Substitutions in a minibinder against an Aquitalea cupin protein

The target is a cupin domain-containing protein from Aquitalea, and the binder is an 87-residue minibinder.

Target sequence: MTSITHFSKTVTPVEDRPRADRLLQGNPLRHTWTHYETTDQLLSCGVWACGTGAWRIQFADDKHEFFCVIEGLVRLHDEAGGVVEVGAGEAAVIPAGFVGVFEVVAPVKKYFVVCQMPDRSAA

Starting binder: NIFDRLGITEDDFKKELHREMFRYAKKNIKPQKTLEATVKHIKELAIEYMKKNEIENDNDGGGGWPTSESVRKFVYAAYLLMKKRLQ

Folding the sequences together gives this model.
Amino acid sequence: MTSITHFSKTVTPVEDRPRADRLLQGNPLRHTWTHYETTDQLLSCGVWACGTGAWRIQFADDKHEFFCVIEGLVRLHDEAGGVVEVGAGEAAVIPAGFVGVFEVVAPVKKYFVVCQMPDRSAA
Amino acid sequence: NIFDRLGITEDDFKKELHREMFRYAKKNIKPQKTLEATVKHIKELAIEYMKKNEIENDNDGGGGWPTSESVRKFVYAAYLLMKKRLQ
Repeated sequence: MTSITHFSKTVTPVEDRPRADRLLQGNPLRHTWTHYETTDQLLSCGVWACGTGAWRIQFADDKHEFFCVIEGLVRLHDEAGGVVEVGAGEAAVIPAGFVGVFEVVAPVKKYFVVCQMPDRSAA
Repeated sequence: NIFDRLGITEDDFKKELHREMFRYAKKNIKPQKTLEATVKHIKELAIEYMKKNEIENDNDGGGGWPTSESVRKFVYAAYLLMKKRLQ
């Protein structure tokens, strides 16, 4: 049966921490509440929370993430020294292939949608 | 073609990690009532295999997707291959 998923439903979060070899500041505990995920595993949506810290990220060539910050503050640093801040009520997209640093400046909670989407333009 | 849709080739699925995950999942899978429950059970078994064999999570994300890319690309293809045997 196809139905609407409301995020008010209880789900058990997955807990993790940044990989030790990518960690730059702190060692924050992260919680991921996955409220919806397609059976083919190509799309996942939910809520994410993380304490202060920073770590290097490298998105796969087919992974995109939309997120909207509920509370807290995030900085995304690219390899060219650019910085994008995303605070409460703001949203951003981390595109496929992004390489940089994910910094949690103030403890963050965000809605997220991540997808795996093969890059058709790179054919 | 299911492999194209999942962003993998059939050769990728035959790699040692996915073959071992498939063998493990096939041995331990229990019948489930729905497609979603079956896929979830396969995913859990794949994650269990990764943990038991201390295989490092290859996900470098900024959050929101804690499941290894290897697991995500495996799960639905594994379900489809098992589907014929679960009938």

The site is a surface of beta strands and their adjoining loops. The binder's third and fourth helices lie against the polar, acidic stretch from target Glu37 to Gln41. The long binder loop between those helices sets its Trp65 on a patch that includes target Leu42, Val114 and Cys115, and reaches across to target Arg19 and Gln58.

Every structure here, like every gain, loss or tie, is a computational estimate rather than a measurement. Each variant is made from the parent, meaning the best design so far, and compared with it.

1. Val39→Lys + Asp60→Leu. Binder Val39, in helix 3, rests on target Thr39, while Asp60, in the binder loop, lies against target Gln58 and shares a backbone hydrogen bond with it. Against the target, this form is predicted to perform far worse than the parent. No reliable bound structure emerges. A long, charged lysine may suit the valine's small contact poorly, but the two substitutions cannot be separated here.

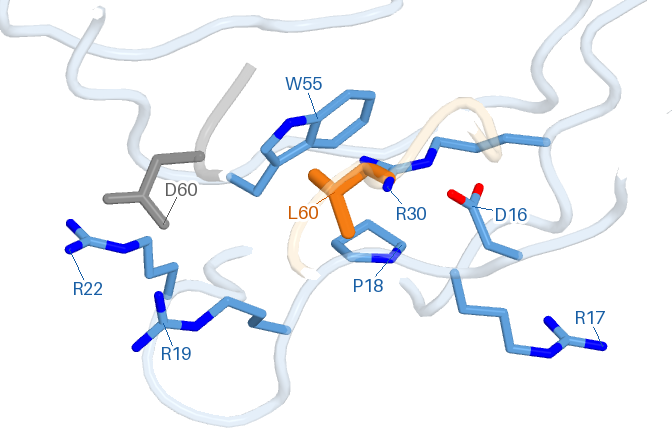
Asp60→Leu laid onto the parent's pose, with the old side chain gray, the new one orange, and target residues including Arg19, Arg22 and Trp55 blue. The close-ups each come from a single predicted structure, whose polar contacts are dashed; the text follows the consensus of the predictions, so the two can differ.

2. Val39→Glu + Gly61→Val. Binder Val39 touches target Thr39, and the backbone of loop residue Gly61 hydrogen-bonds to target Trp55. All told, the variant is expected to bind much more weakly, and its placement is uncertain. Either change could be responsible: glutamate puts charge at a nonpolar side chain's contact, and valine restricts a backbone that may need glycine's freedom.

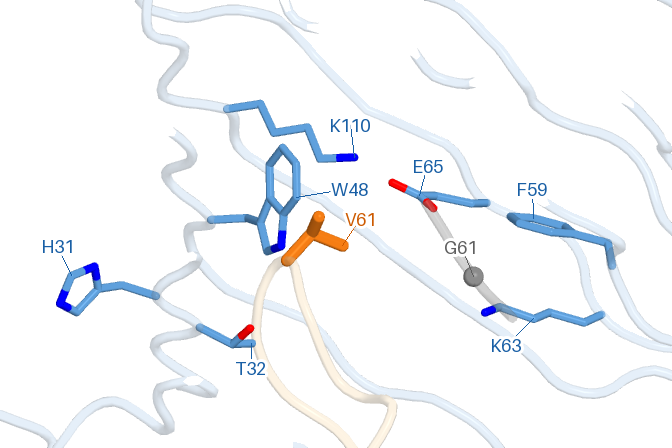
Gly61→Val laid onto the parent's pose, with target residues including Thr32, Trp48, Phe59 and Lys63.

3. Val39→Leu + Asn57→Gln. Both binder side chains grow by one carbon, the first sitting on target Thr39 and the second only grazing target Arg19 from the loop. Following these substitutions, the complex shows impaired predicted binding, so the starting design remains the parent. There is no trustworthy pose to explain why, though leucine's different shape may fit less well against the threonine.

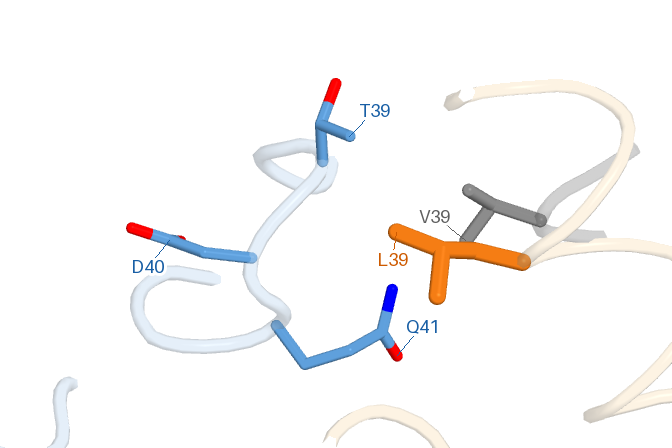
Val39→Leu beside target Thr39, Asp40 and Gln41.

4. Tyr76→Arg. Binder Tyr76, in helix 4, leans on target Asp40. The binder with Tyr76→Arg is predicted to outbind the parent by a wide margin. The arginine hydrogen-bonds to the backbone of target Asp40 and lies along Gln41 and Leu42. Elsewhere, binder Tyr79 meets target Asp40, and binder Arg72 and the Gly64 backbone hydrogen-bond to target Gln116 and Ser44 respectively, while binder Asp60 stops packing against target Gln58. A long, positive hydrogen-bond donor probably suits this acidic loop better than an aromatic ring does. This variant becomes the parent.

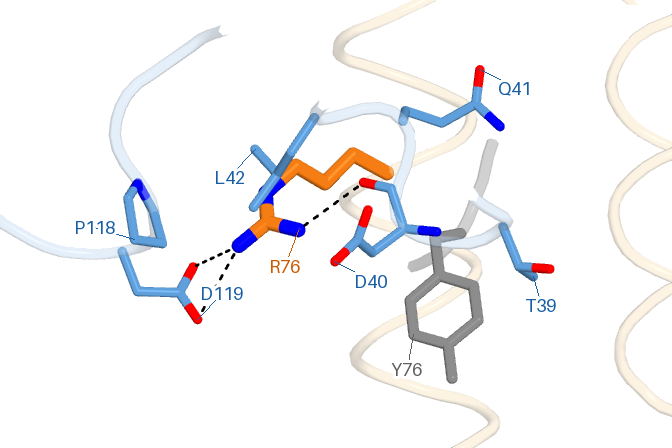
Tyr76→Arg with target residues including Thr39, Asp40, Gln41 and Leu42.

5. Leu80→Ile. Binder Leu80, a turn further along helix 4, has no lasting contact with the target. The resulting binder is computed to be about as tight as the parent. Isoleucine also stays clear of the target, which likely explains the tie. Some distant contacts shift, including the loss of backbone hydrogen bonds from binder Gly62 and Gly64 to target Lys110 and Ser44, with no net effect. The parent is kept.

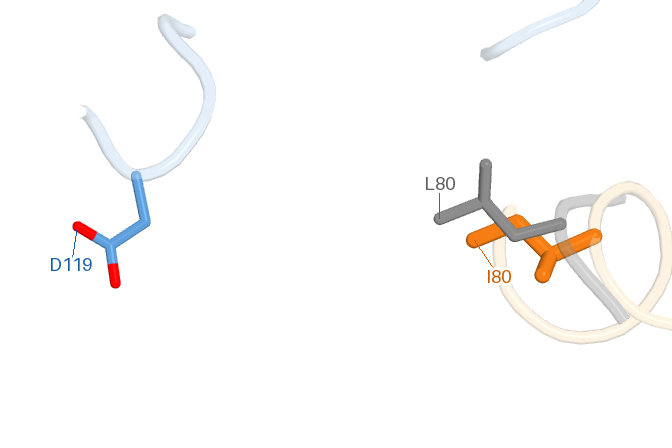
Leu80→Ile with target Asp119.

6. Asn57→His. Binder Asn57 only brushes target Asp16 and Arg19. Against the target, the histidine form is predicted to perform on a par with the parent, and it is not kept. Histidine makes similarly faint contact with target Arg19, suggesting that this side chain is too peripheral to matter much. Binder Asp60 picks up a backbone hydrogen bond with target Gln58, without evident benefit.

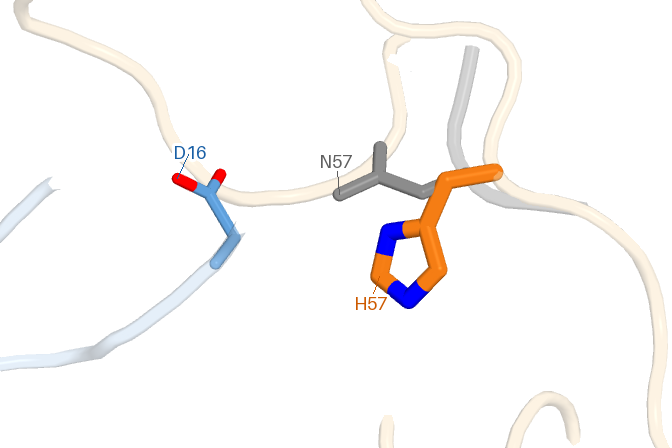
Asn57→His with target Asp16.

7. Lys43→His. Binder Lys43, in helix 3, forms a salt bridge with target Glu37 and both hydrogen-bonds to and lies against target Gln41. All told, the variant is expected to bind more weakly, and the lysine stays. Histidine manages a hydrogen bond to Glu37 but gives up the salt bridge and the Gln41 contacts, and binder Trp65 loses touch with target Gln41 and Leu42. A shorter, mostly neutral ring probably lacks the reach and charge this spot needs.

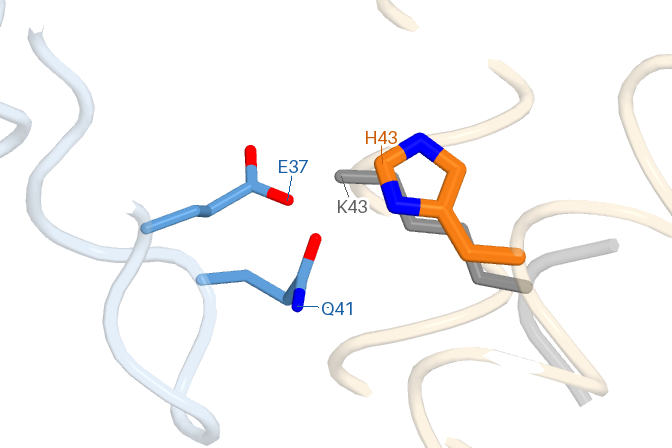
Lys43→His beside target Glu37 and Gln41.

8. Arg72→Gln. Binder Arg72, in helix 4, rests against target Gln116 and hydrogen-bonds to it. Following Arg72→Gln, the complex shows essentially unchanged predicted binding. Glutamine keeps the bond to Gln116 and adds another to the backbone of target Gln41, so a neutral hydrogen-bonding side chain seems to serve as well as a positive one. The parent retains its arginine.

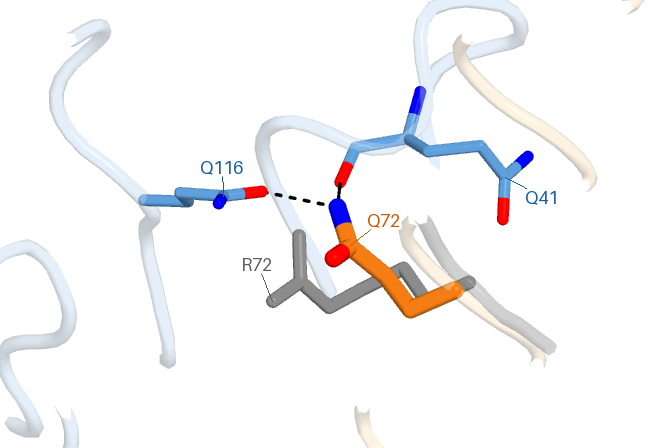
Arg72→Gln with target Gln41 and Gln116.

9. Leu80→Phe. An aromatic ring replaces the helix 4 leucine, which has no stable partner on the target. The binder with Leu80→Phe is predicted to roughly match the parent and is not carried forward. Phenylalanine finds no partner either, so the extra bulk apparently goes unused. Binder Asp60 settles against target Gln58 and binder Arg76 loses its hydrogen bond to target Asp40, which hints that the arginine's value goes beyond that bond.

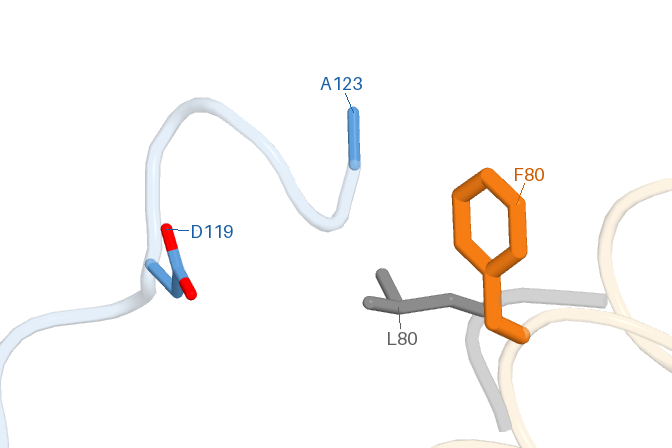
Leu80→Phe with target Asp119 and Ala123.

10. Asn57→Tyr. The binder's asparagine sits at the fringe of target Asp16 and Arg19. With tyrosine there, the binder is modelled as about as tight as the parent, which stays. Even this large ring only skims target Arg19. Tolerance of both histidine and tyrosine makes Val39→Leu the likelier cause of the loss in variant 3, although that variant had a different parent.

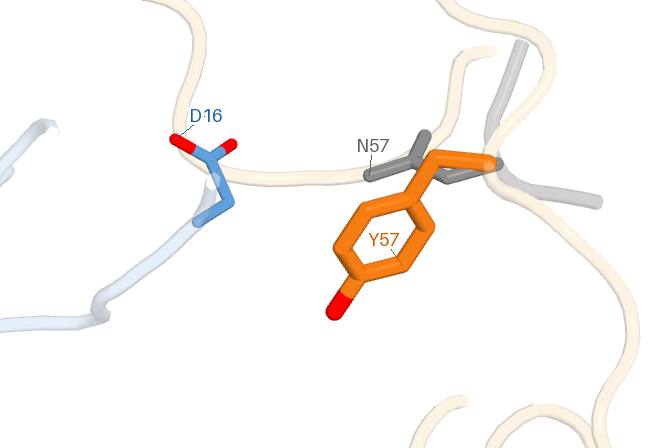
Asn57→Tyr with target Asp16.

11. Glu36→Asn + Val75→Arg. Binder Glu36, in helix 3, now hardly reaches target Thr39, while binder Val75, in helix 4, sits against target Gln41. Against the target, this form is predicted to perform far worse than the parent. It cannot be placed with confidence. Arginine might crowd target Gln41 or repel binder Lys43, which contacts the same residue, but a role for Glu36→Asn cannot be excluded.

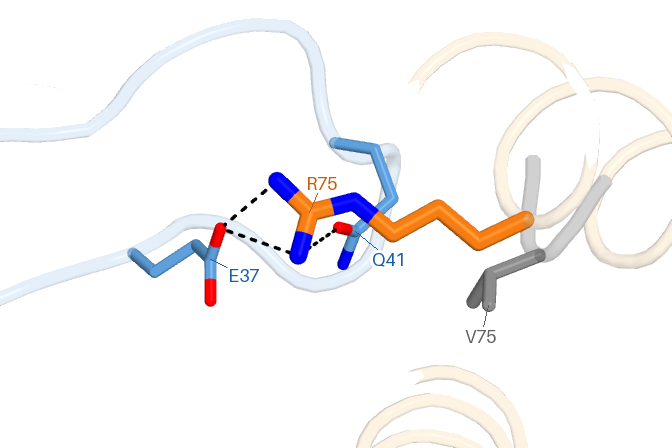
Val75→Arg beside target Glu37 and Gln41.

12. Lys43→Glu. This reverses the charge of the binder residue that pairs with target Glu37 and hydrogen-bonds to target Gln41. All told, the variant is expected to bind more weakly. The new carboxylate sits close to that of Glu37, and the position's contacts with Gln41 disappear. Since histidine also does worse, losing the lysine's interactions is the likely common cause, with repulsion possibly contributing here.

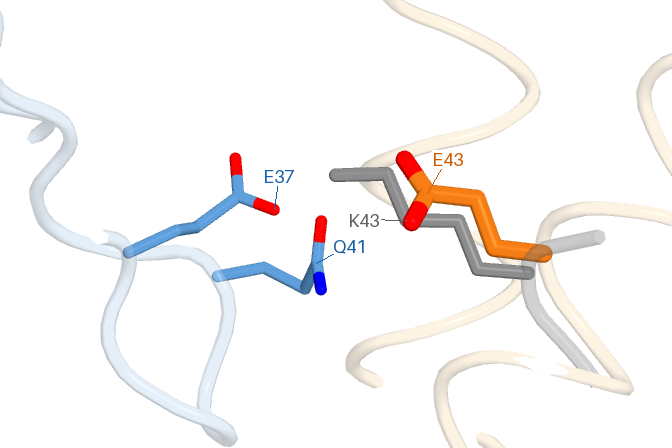
Lys43→Glu beside target Glu37 and Gln41.

13. Asp60→Ser + Arg76→Val. In the current parent, binder Asp60 lies against target Arg22 in a salt bridge, and binder Arg76 engages target Asp40, Gln41 and Leu42. Following both substitutions, predicted binding is severely impaired, and no dependable pose is found. Valine has neither arginine's length nor its charge, which plausibly undoes the gain of variant 4. Serine also forfeits a salt bridge, and its share of the loss is unknown.

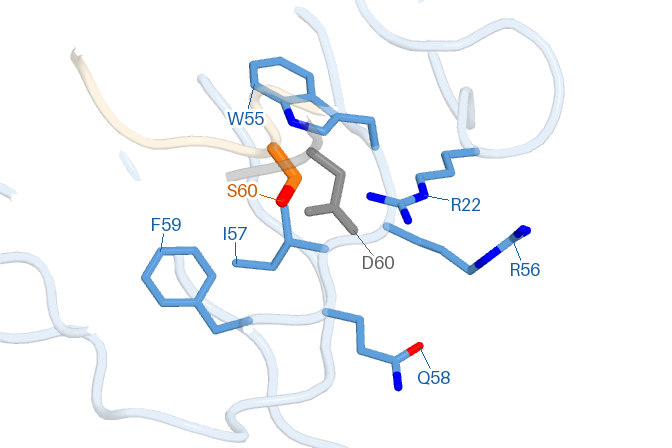
Asp60→Ser with target residues including Arg22, Trp55 and Gln58.

14. Asp60→Leu. The binder's loop aspartate, paired with target Arg22, is now replaced on its own. The binder with Asp60→Leu is predicted to outbind the parent, and takes its place. Leucine nestles against target Arg19, Arg22 and Gln58, with a backbone-to-backbone hydrogen bond to Gln58. The backbone of binder Asn57 also bonds to target Arg19, and binder Glu69 pairs with target Lys63, though the backbone bonds from binder Gly62 and Gly64 lapse. Arginine and glutamine have nonpolar stems, and covering them may be worth more than an exposed salt bridge. This points to Val39→Lys as the problem in variant 1, allowing for the change of parent.

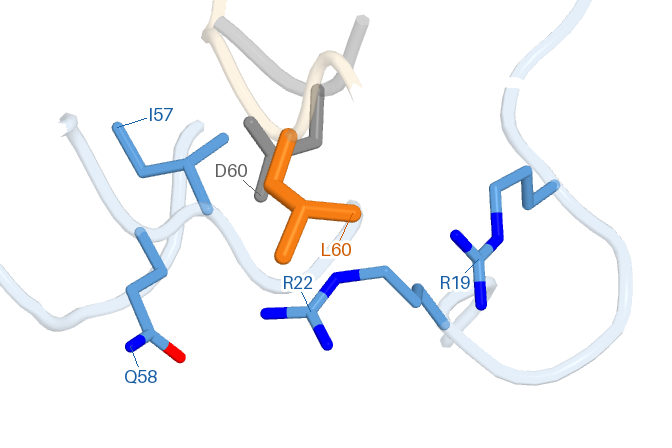
Asp60→Leu among target Arg19, Arg22, Ile57 and Gln58.

15. Glu20→Leu. Binder Glu20, in helix 2, makes no persistent contact with the target. The result is computed to be a looser binder than the parent, so the glutamate stays. Leucine is equally detached, and the contacts do not explain the loss.

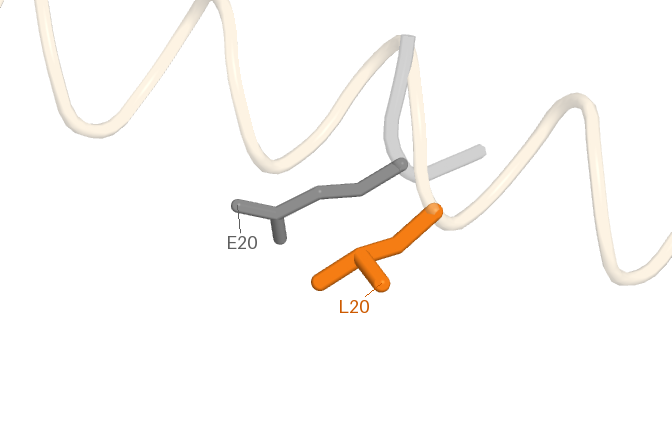
Glu20→Leu, with no target residue near enough to draw.

16. Glu16→Pro + Asn59→Asp. Binder Glu16, in helix 2, has no regular target partner, while Asn59, in the binder loop, hydrogen-bonds to target Lys63. Against the target, this form is predicted to perform better than the parent, and both substitutions are kept. Asp59 forms a salt bridge with target Lys63, which binder Glu69 gives up. The backbone of binder Gly63 gains hydrogen bonds to target Thr32 and Trp48. The new charge pair may help seat the loop, but neither substitution is tested alone, so the proline could contribute too.

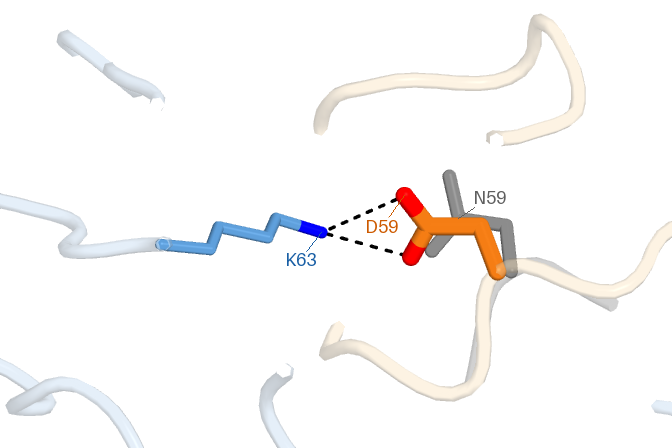
Asn59→Asp with target Lys63.

The best design overall is variant 16, carrying Glu16→Pro + Asn59→Asp + Asp60→Leu + Tyr76→Arg. It is predicted to bind far better than the starting design, and its interface is modelled with confidence.

Final binder: NIFDRLGITEDDFKKPLHREMFRYAKKNIKPQKTLEATVKHIKELAIEYMKKNEIENDDLGGGGWPTSESVRKFVRAAYLLMKKRLQ

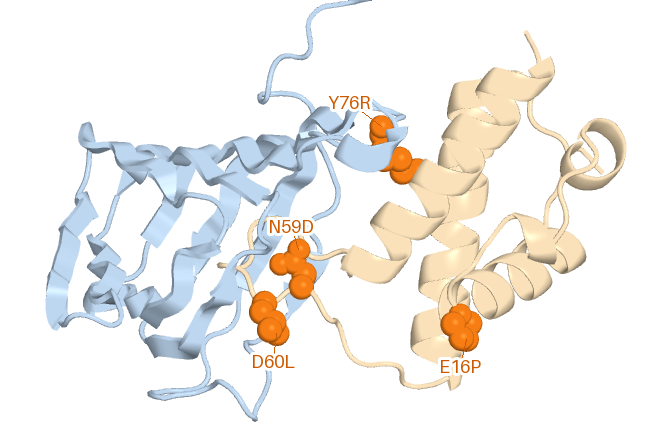
The whole final complex, with the target pale blue, the binder pale orange, and the side chains that differ from the start as orange spheres.

At the target's acidic stretch, the predictions favor long, positive binder side chains: Lys43 for target Glu37, and Arg76 for target Asp40, with which it forms a salt bridge in the final model. Beside them, they favor keeping the compact Val39 and Val75 against target Thr39 and Gln41, although these valines are only ever changed alongside another residue.

In the binder loop, the predictions favor nonpolar Leu60 against target Arg19, Arg22 and Gln58, and acidic Asp59 (tested only with Pro16) facing target Lys63. Binder Trp65 covers the patch around target Leu42 and Val114, and binder Pro66 rests on target Val14 and Thr32. Neither is varied, so their importance is inferred from structure alone.

Binder positions 57, 72 and 80 accept the single substitutions tried without predicted gain. The changes to avoid are removing or reversing the positive charge at binder position 43, putting leucine in place of Glu20 and, on the weaker evidence of paired substitutions, shortening Arg76, replacing Gly61 with valine, or adding bulk or charge at Val39 and Val75.